Interviewer: The target is a bacterial four helix bundle protein.

Target sequence: MQKSSFEDLQVLQLAEKLADMIWDIVISWSYFEKDTLGKQIIHSVDSIGANIAEGAGRHNYQNNQRFVKIARGSLHETKYWLKRAYSHKLMTNEQLNRLEPIINDLSPKLNAYLNYLDKAAKTQRKNDH

Starting binder: MEELVNALQRFVDNAPNPEIRSFARRSLERAREVAARGGGGFQPRQQRRFATIVYALRVFSARQ

Modelled complex:
Amino acid sequence: MQKSSFEDLQVLQLAEKLADMIWDIVISWSYFEKDTLGKQIIHSVDSIGANIAEGAGRHNYQNNQRFVKIARGSLHETKYWLKRAYSHKLMTNEQLNRLEPIINDLSPKLNAYLNYLDKAAKTQRKNDH
Amino acid sequence: MEELVNALQRFVDNAPNPEIRSFARRSLERAREVAARGGGGFQPRQQRRFATIVYALRVFSARQ
């Protein structure tokens, strides 16, 4: 039985909630903004959950870890694009304030999950000899 | 797409773990909302997204 049976469920839930909230913001933008900045932010936020799910289906911890590292990178990219959207007046302070608690919960949970996977991957490699 | 909605509904109805059921229920509600705004169907991005969620739910349920 996996030690942390639902840590990946928890991070996936947060990632999907973030994706939903960002989608609802982006769909109101003009076509030009959706086709430029919107594409970037939607792609990066969707990649968080996609990579968590892909990792969860892997049979060894090292493969799982690789995908979850990509998910963490996608979260950082999403934060970058949110800053760009704010600087271009495409985000309100209220919208950003609603996203912040989700991001602030997701980021440390991703790191905690990666720490677990790192330890599990090292144990698995040692046992494989 | 109706296959993905049906799969989510089955998790809502049958999953023994309440966290899995809750995630499935929220995902089902979202899928229906997105489909309604898209004229009753999913754009390719949304289809991939909900397929990913269904896949993840299968993986999580297998751990029970």
């Amino acid at each position: 039985m996996q030690k942390s049976s639902f840590e990946d469920l928890q991070v996936l839930q947060l990632a999907e909630k973030l994706a939903d909230m960002i989608w609802d913001i982006v769909i109101s933008w003009s076509y030009f903004e959706k086709d430029t900045l919107g594409k970037q932010i939607i792609h990066s936020v969707d990649s968080i959950g996609a990579n968590i799910a892909e990792g969860a289906g892997r049979h060894n911890y090292q493969n799982n870890q690789r995908f979850v590292k990509i998910a963490r990178g996608s979260l950082h990219e999403t934060k970058y694009w949110l800053k760009r959207a704010y600087s271009h007046k495409l985000m309100t302070n209220e919208q950003l304030n609603r996203l912040e608690p989700i991001i602030n919960d997701l980021s440390p949970k991703l790191n905690a999950y990666l720490n677990y996977l790192d330890k599990a991957a090292k144990t698995q490699r040692k046992n494989d000899h | 797409m109706e296959e993905l909605v049906n799969a989510l509904q089955r998790f809502v109805d049958n999953a023994p773990n309440p966290e899995i059921r809750s995630f499935a229920r929220r995902s089902l509600e979202r899928a229906r909302e997105v489909a309604a705004r898209g004229g009753g169907g999913f754009q390719p991005r949304q289809q991939r997204r909900f397929a990913t969620i269904v896949y993840a739910l299968r993986v999580f349920s297998a751990r029970q």

Designer: All the structures and binding effects here come from computational prediction, not laboratory measurement.

Interviewer: Does the binder with R37Q and S61V bind more tightly than the starting design?

Designer: Yes, it is predicted to, and it becomes the parent. In the binder's helix 2, R37 gives up a salt bridge with target D24, and glutamine makes no steady contact in this model. Position 61, in helix 3, makes none before or after. The contacts don't explain the gain.

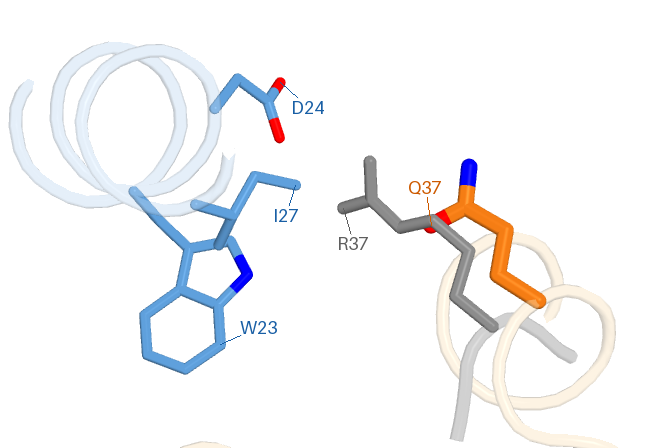
R37Q beside target W23, D24 and I27, with the old side chain gray, the new one orange and target residues blue. These views use one predicted model apiece and draw its polar contacts as dashes; the text counts only contacts that most of the models share.

Interviewer: Imagine adding V12A, P16K and Q43P. How would affinity compare?

Designer: Predicted affinity is higher, so all three carry forward. Binder positions 12, in helix 1, and 16, in a loop, have no stable target contact either way. Loop residue Q43 only grazes target W23, whereas proline packs against it. A rigid ring on an aromatic surface plausibly helps, though its effect isn't isolated.

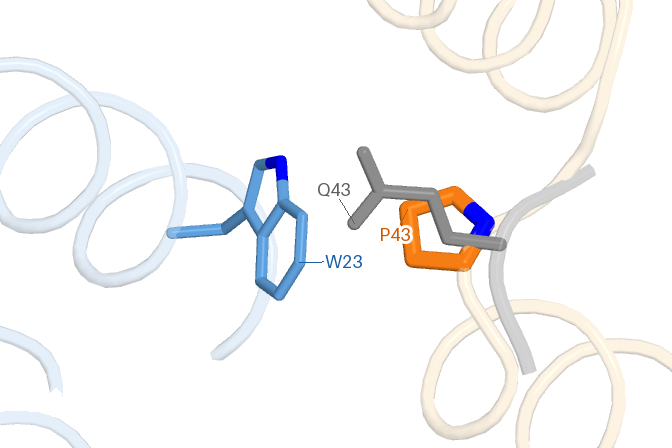
Q43P beside target W23.

Interviewer: Is the variant with Q46M, Y55W and V59S an upgrade or a downgrade?

Designer: A predicted downgrade. All three sit in helix 3. M46 loses glutamine's packing on target W23, though binder R45 picks up contact there. W55 covers target A53 and G57 as tyrosine does, but small, polar S59 hardly reaches target A56 and G57, where valine packs. The lost packing may be the cost.

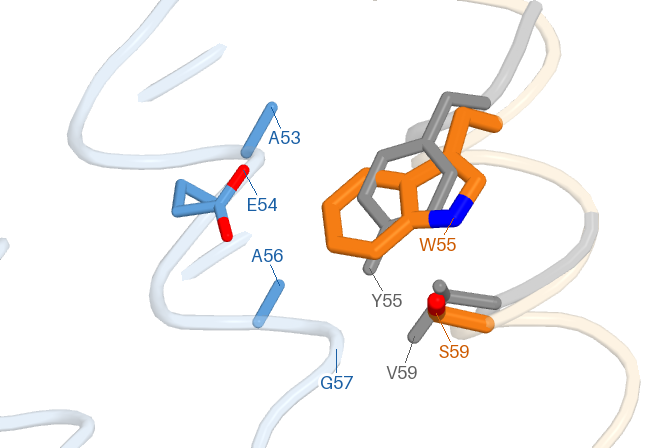
Y55W and V59S with target A53, E54, A56 and G57.

Interviewer: Are E19A and I53M together an improvement or a regression?

Designer: A large regression in the prediction. Position 19, in helix 2, goes from brushing target F6 and L9 to brushing L9 and Q13. In helix 3, M53 rests on target E16 just as isoleucine does. Such modest contact changes don't account for the drop.

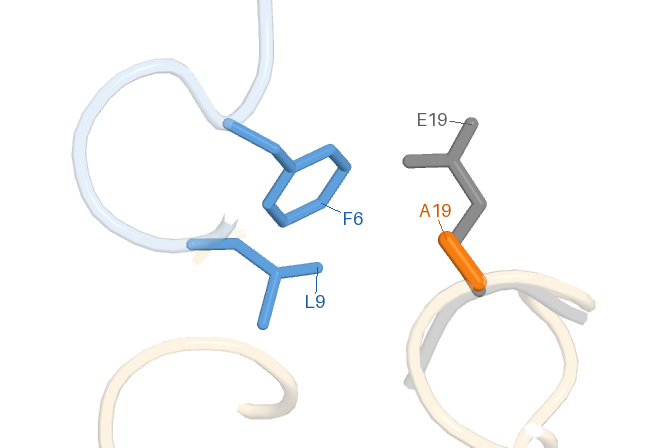
E19A near target F6 and L9.

Interviewer: Do F23Y and F60W make binding tighter?

Designer: No, modelled binding is much weaker. In helix 2, F23 lies across target L9, L12, Q13 and E16, but tyrosine keeps only L9 and Q13. In helix 3, W60 retains phenylalanine's packing on target D8, L9 and L12 and adds a hydrogen bond to D8. This leucine-rich patch may prefer plain phenyl rings.

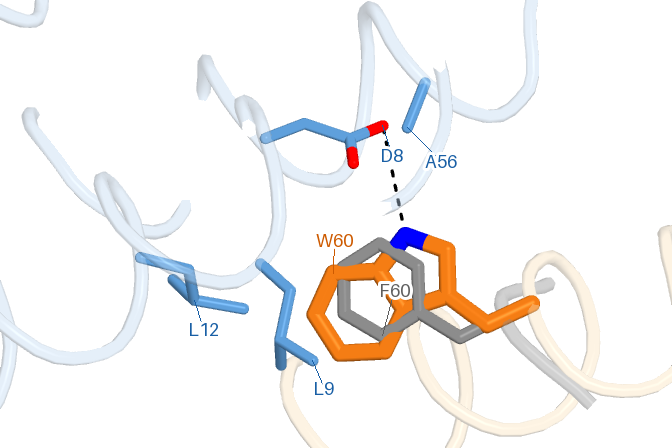
F60W with target D8, L9, L12 and A56.

Interviewer: Suppose the parent takes Q46F, V59F and F60I. What happens to affinity?

Designer: It is computed to fall sharply. F46 still packs on target W23, and F59 on target A56 and G57, so the added bulk finds no new partners. The shorter I60 loses target L12, which may contribute to the fall.

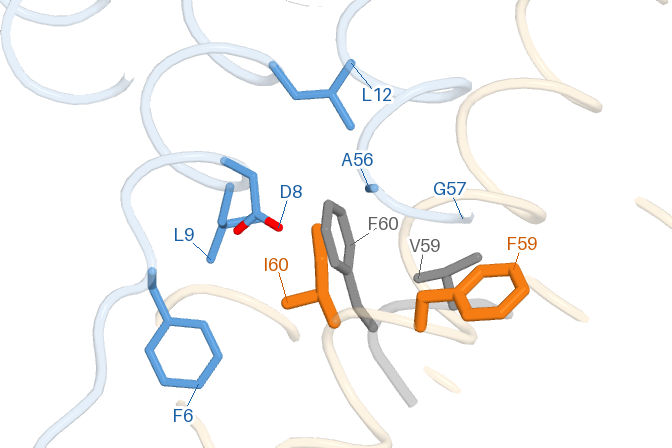
F60I and V59F with target F6, D8, L9, L12, A56 and G57.

Interviewer: Upgrade or downgrade for R30M, Y55L and V59S?

Designer: A steep predicted downgrade, with no reliable placement of the binder. In the parent, R30 in helix 2 forms salt bridges with target D20 and D24 and a hydrogen bond to the D20 backbone. Methionine's side chain can do neither. The other mutations also shrink the side chains covering target A53, A56 and G57, so the cause may be shared.

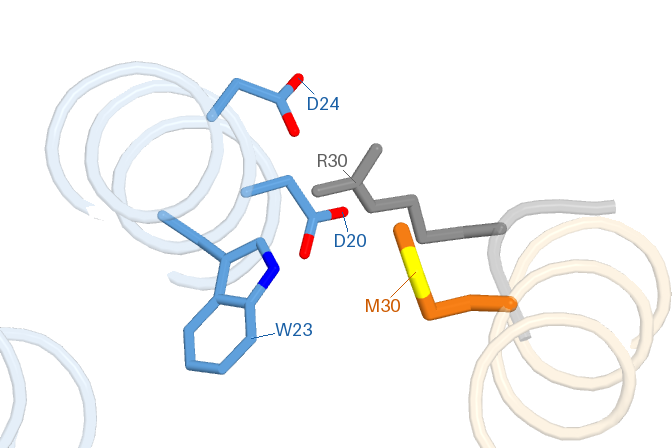
R30M with target D20, W23 and D24.

Interviewer: Do R45H and F60L improve on the parent or regress?

Designer: They are predicted to regress. R45, in helix 3, packs on target I42 and H43 and pairs with target D46. Histidine, shorter and mostly neutral, keeps only I42. L60 loses target L12 and just skims D8 and L9. Either loss could matter.

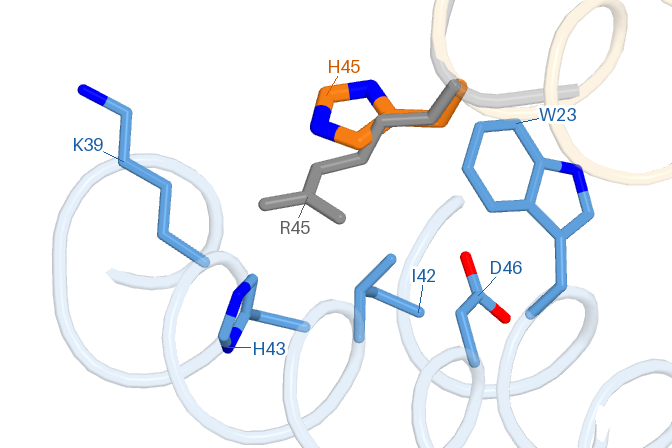
R45H with target W23, K39, I42, H43 and D46.

Interviewer: Is binding tighter with E19H and R30V?

Designer: No, it is expected to be far weaker. H19 stays marginal, grazing target L9. V30 still packs on target D20, but arginine's salt bridges and backbone hydrogen bond are gone, and binder F23 slips off target L9. I infer that this acidic spot needs more than packing.

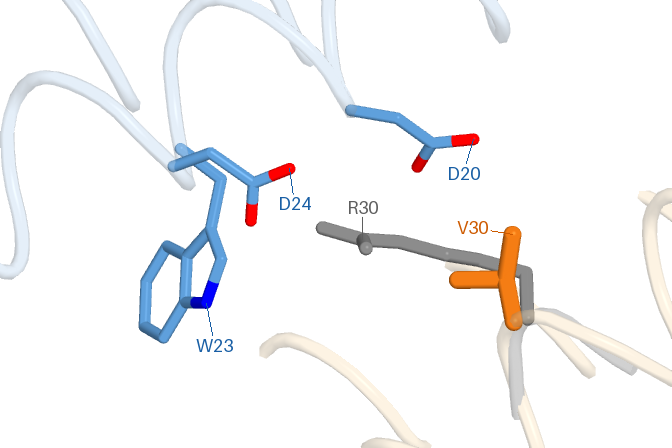
R30V with target D20, W23 and D24.

Interviewer: Picture the parent with Q37R, P43D and Y55F. How does affinity compare?

Designer: Predicted affinity is roughly unchanged, and the parent stays. Q37, which in the current parent hydrogen-bonds to target W23 and D24, trades those bonds for a D24 salt bridge. D43 largely lets go of W23, while binder I20 gains packing on target F6. F55 still covers target A53 and G57, so the tyrosine hydroxyl looks dispensable, although gains and losses may cancel.

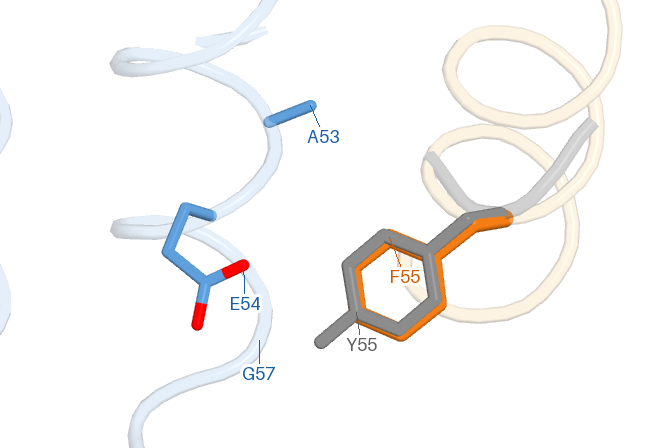
Y55F with target A53, E54 and G57.

Interviewer: Which way do Q37S and F60R move binding?

Designer: Far downward in the prediction, and the binder's position becomes uncertain. Serine is probably too short for glutamine's hydrogen bonds. R60 might seem a partner for target D8, but it puts a charge where phenylalanine covers the nonpolar L9 and L12.

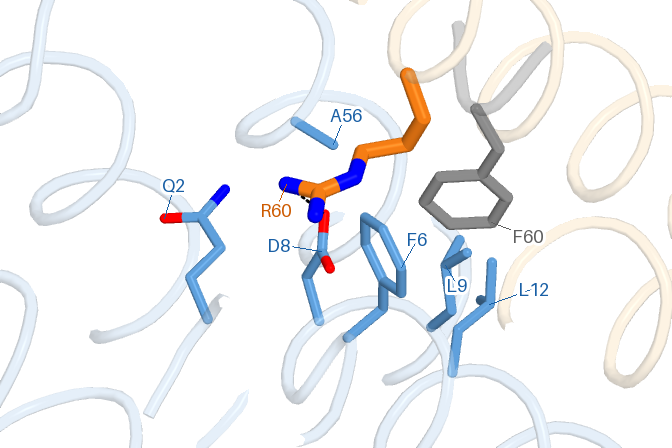
F60R with target Q2, F6, D8, L9, L12 and A56.

Interviewer: Is the F23M and R49M variant an improvement or a regression?

Designer: A major predicted regression, again without a trustworthy bound structure. The parent's R49, in helix 3, bridges target E16 and D20 and packs on target D46. Methionine removes the charge from that acidic cluster, while at 23 it replaces a broad ring with a flexible chain.

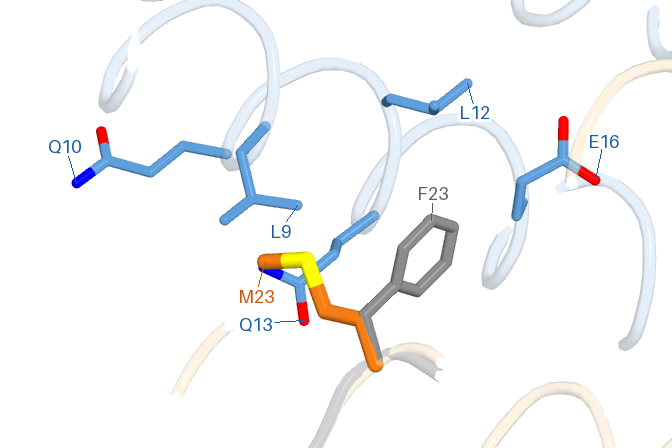
F23M, laid onto the parent's pose, with target L9, Q10, L12, Q13 and E16.

Interviewer: Do R49K and R63V tighten binding?

Designer: No, computed binding is much weaker. K49 keeps the salt bridges to target E16 and D20 but loses contact with D46. Near the end of helix 3, V63 touches target M1 in place of arginine's packing on S5 and salt bridge with D8. Keeping the charge at 49 isn't enough to save this pair.

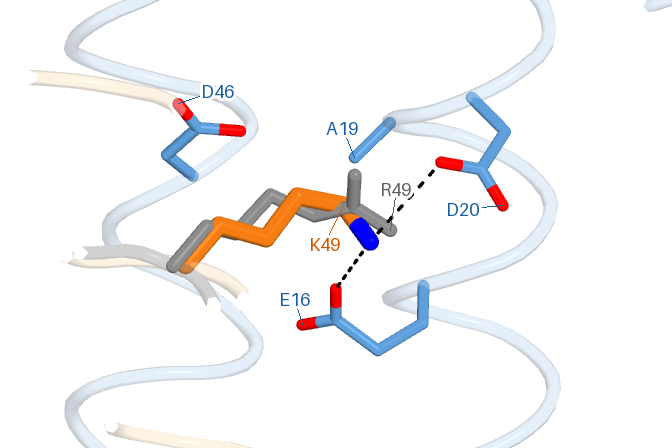
R49K with target E16, A19, D20 and D46.

Interviewer: What affinity would you expect with I20V and Q37D?

Designer: Much lower, by prediction. Binder position 20, in helix 2, only brushes target L9 either way. D37 loses the hydrogen bonds to target W23 and D24 and scarcely meets I27, while binder R45 comes off target I42. An acid near D24 is plausibly repelled.

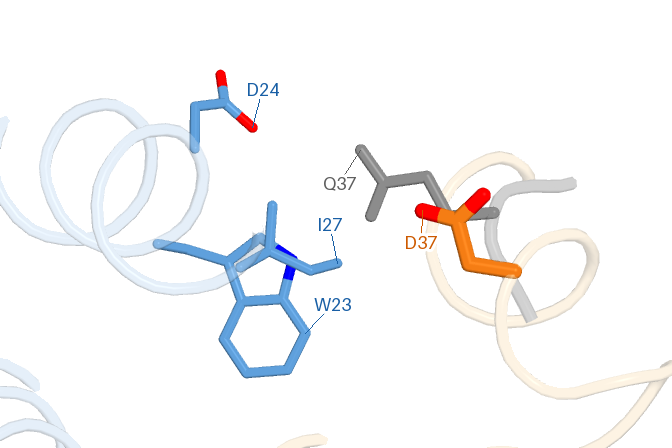
Q37D with target W23, D24 and I27.

Interviewer: Are R30K and I53Y an upgrade or a downgrade?

Designer: A large modelled downgrade. K30 packs on target D20 and W23 and keeps the D24 salt bridge, but loses the bridge and backbone hydrogen bond to D20. Arginine's forked tip may be what serves both acids. Y53 still packs on target E16, though its bulk could also be costly.

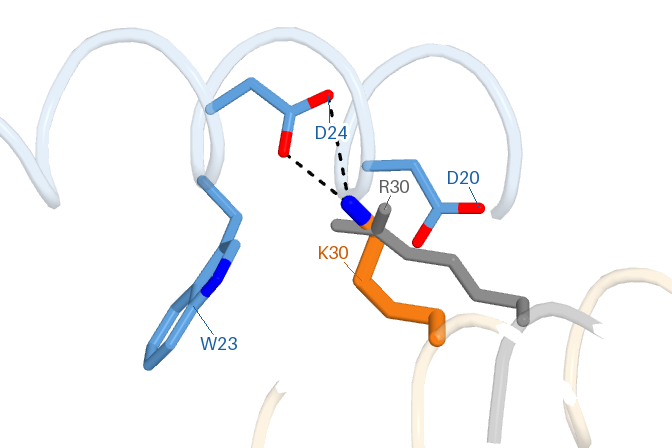
R30K with target D20, W23 and D24.

Interviewer: Improvement or regression with E19F and R49M?

Designer: A severe predicted regression, with no dependable docking. F19 puts a large ring where glutamate only skims target F6 and L9. M49 again cannot pair with target E16 and D20. That recurrence points toward the missing charge, without isolating it.

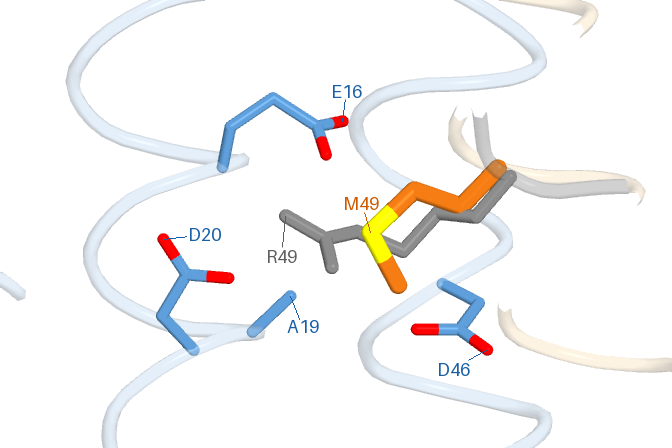
R49M, laid onto the parent's pose, with target E16, A19, D20 and D46.

Interviewer: Does the variant with F23M and Q46E bind more tightly?

Designer: No, it is predicted to be weaker. M23 holds target L12 and Q13 but loses L9 and E16. E46 leaves target W23 and sits close to the like charge of target D20, and binder R30 loses its backbone hydrogen bond. Binder E19 and R45 gain packing on target L9 and W23 respectively, apparently too little to compensate.

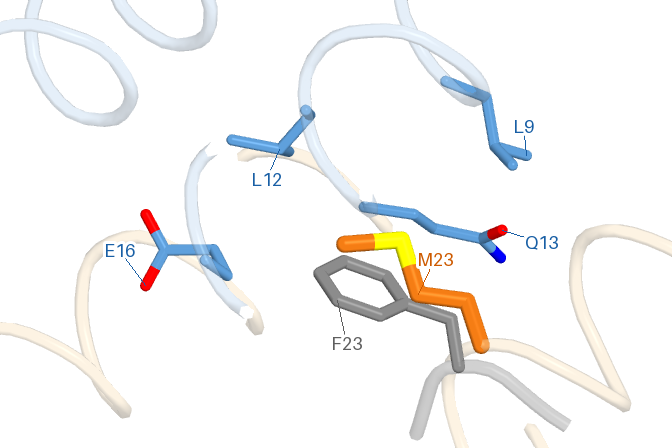
F23M with target L9, L12, Q13 and E16.

Interviewer: Imagine F23V, R30Y and F60W together. How would affinity compare?

Designer: Predicted affinity is far lower, and no convincing complex forms. The mutations alter both rings on target L9 and L12 and remove the charge facing target D20 and D24, so their effects can't be separated.

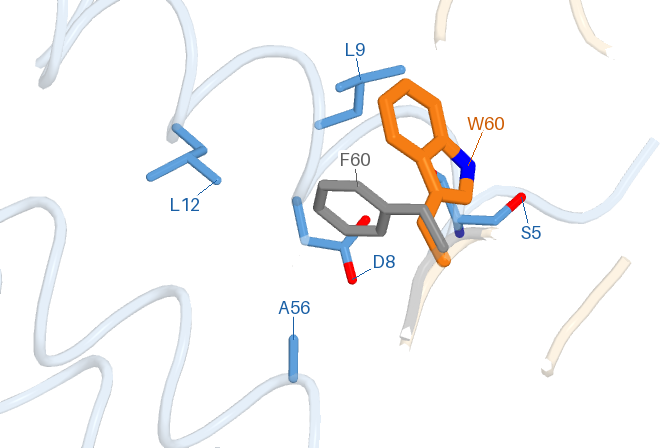
F60W, laid onto the parent's pose, with target S5, D8, L9, L12 and A56.

Interviewer: Is the A31L and Y55K variant an upgrade or a downgrade?

Designer: A predicted upgrade, and both mutations are kept. Position 31, in helix 2, has no steady target contact as either residue. K55 exchanges tyrosine's packing on target A53 and G57 for a salt bridge with target E54, and binder Q37 gains packing on target I27. The new charge pair is a plausible reason, though L31 could help indirectly.

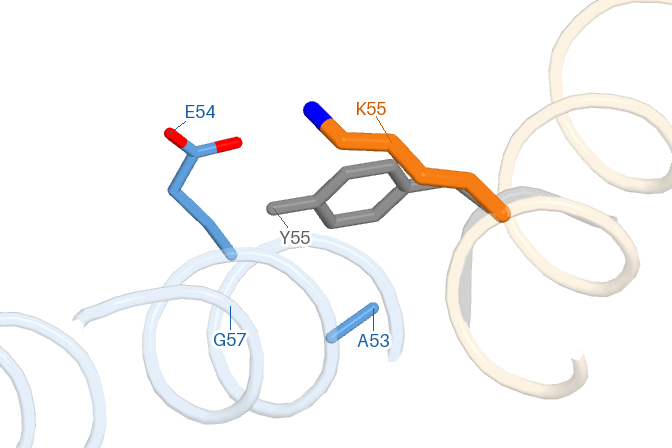
Y55K with target A53, E54 and G57.

Interviewer: Which design is best overall, and what does this target want?

Designer: That last variant, carrying V12A, P16K, A31L, R37Q, Q43P, Y55K and S61V. It has a confidently modelled interface and is predicted to bind far better than the start.

Final binder: MEELVNALQRFADNAKNPEIRSFARRSLERLREVAAQGGGGFPPRQQRRFATIVKALRVFVARQ

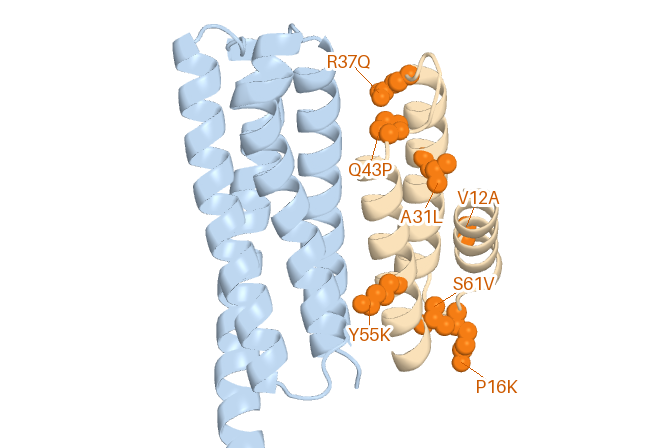
The final complex, with the target pale blue, the binder pale orange and side chains that differ from the start as orange spheres.

The predictions favor positive charges facing the target's acids: binder R30 at D20 and D24, R49 at E16, D20 and D46, R45 at D46, R63 at D8, and K55 at E54. They favor phenylalanine at binder 23 and 60 over target L9 and L12, with binder I53 on target E16 and V59 on target A56 and G57. Around target W23, they favor binder P43 and neutral, polar Q37 and Q46.

They disfavor acids at binder 37 or 46, replacing the interface arginines at 30, 45, 49 or 63, and exchanging either phenylalanine. Since the mutations always come in groups, each preference is an inference from combined changes.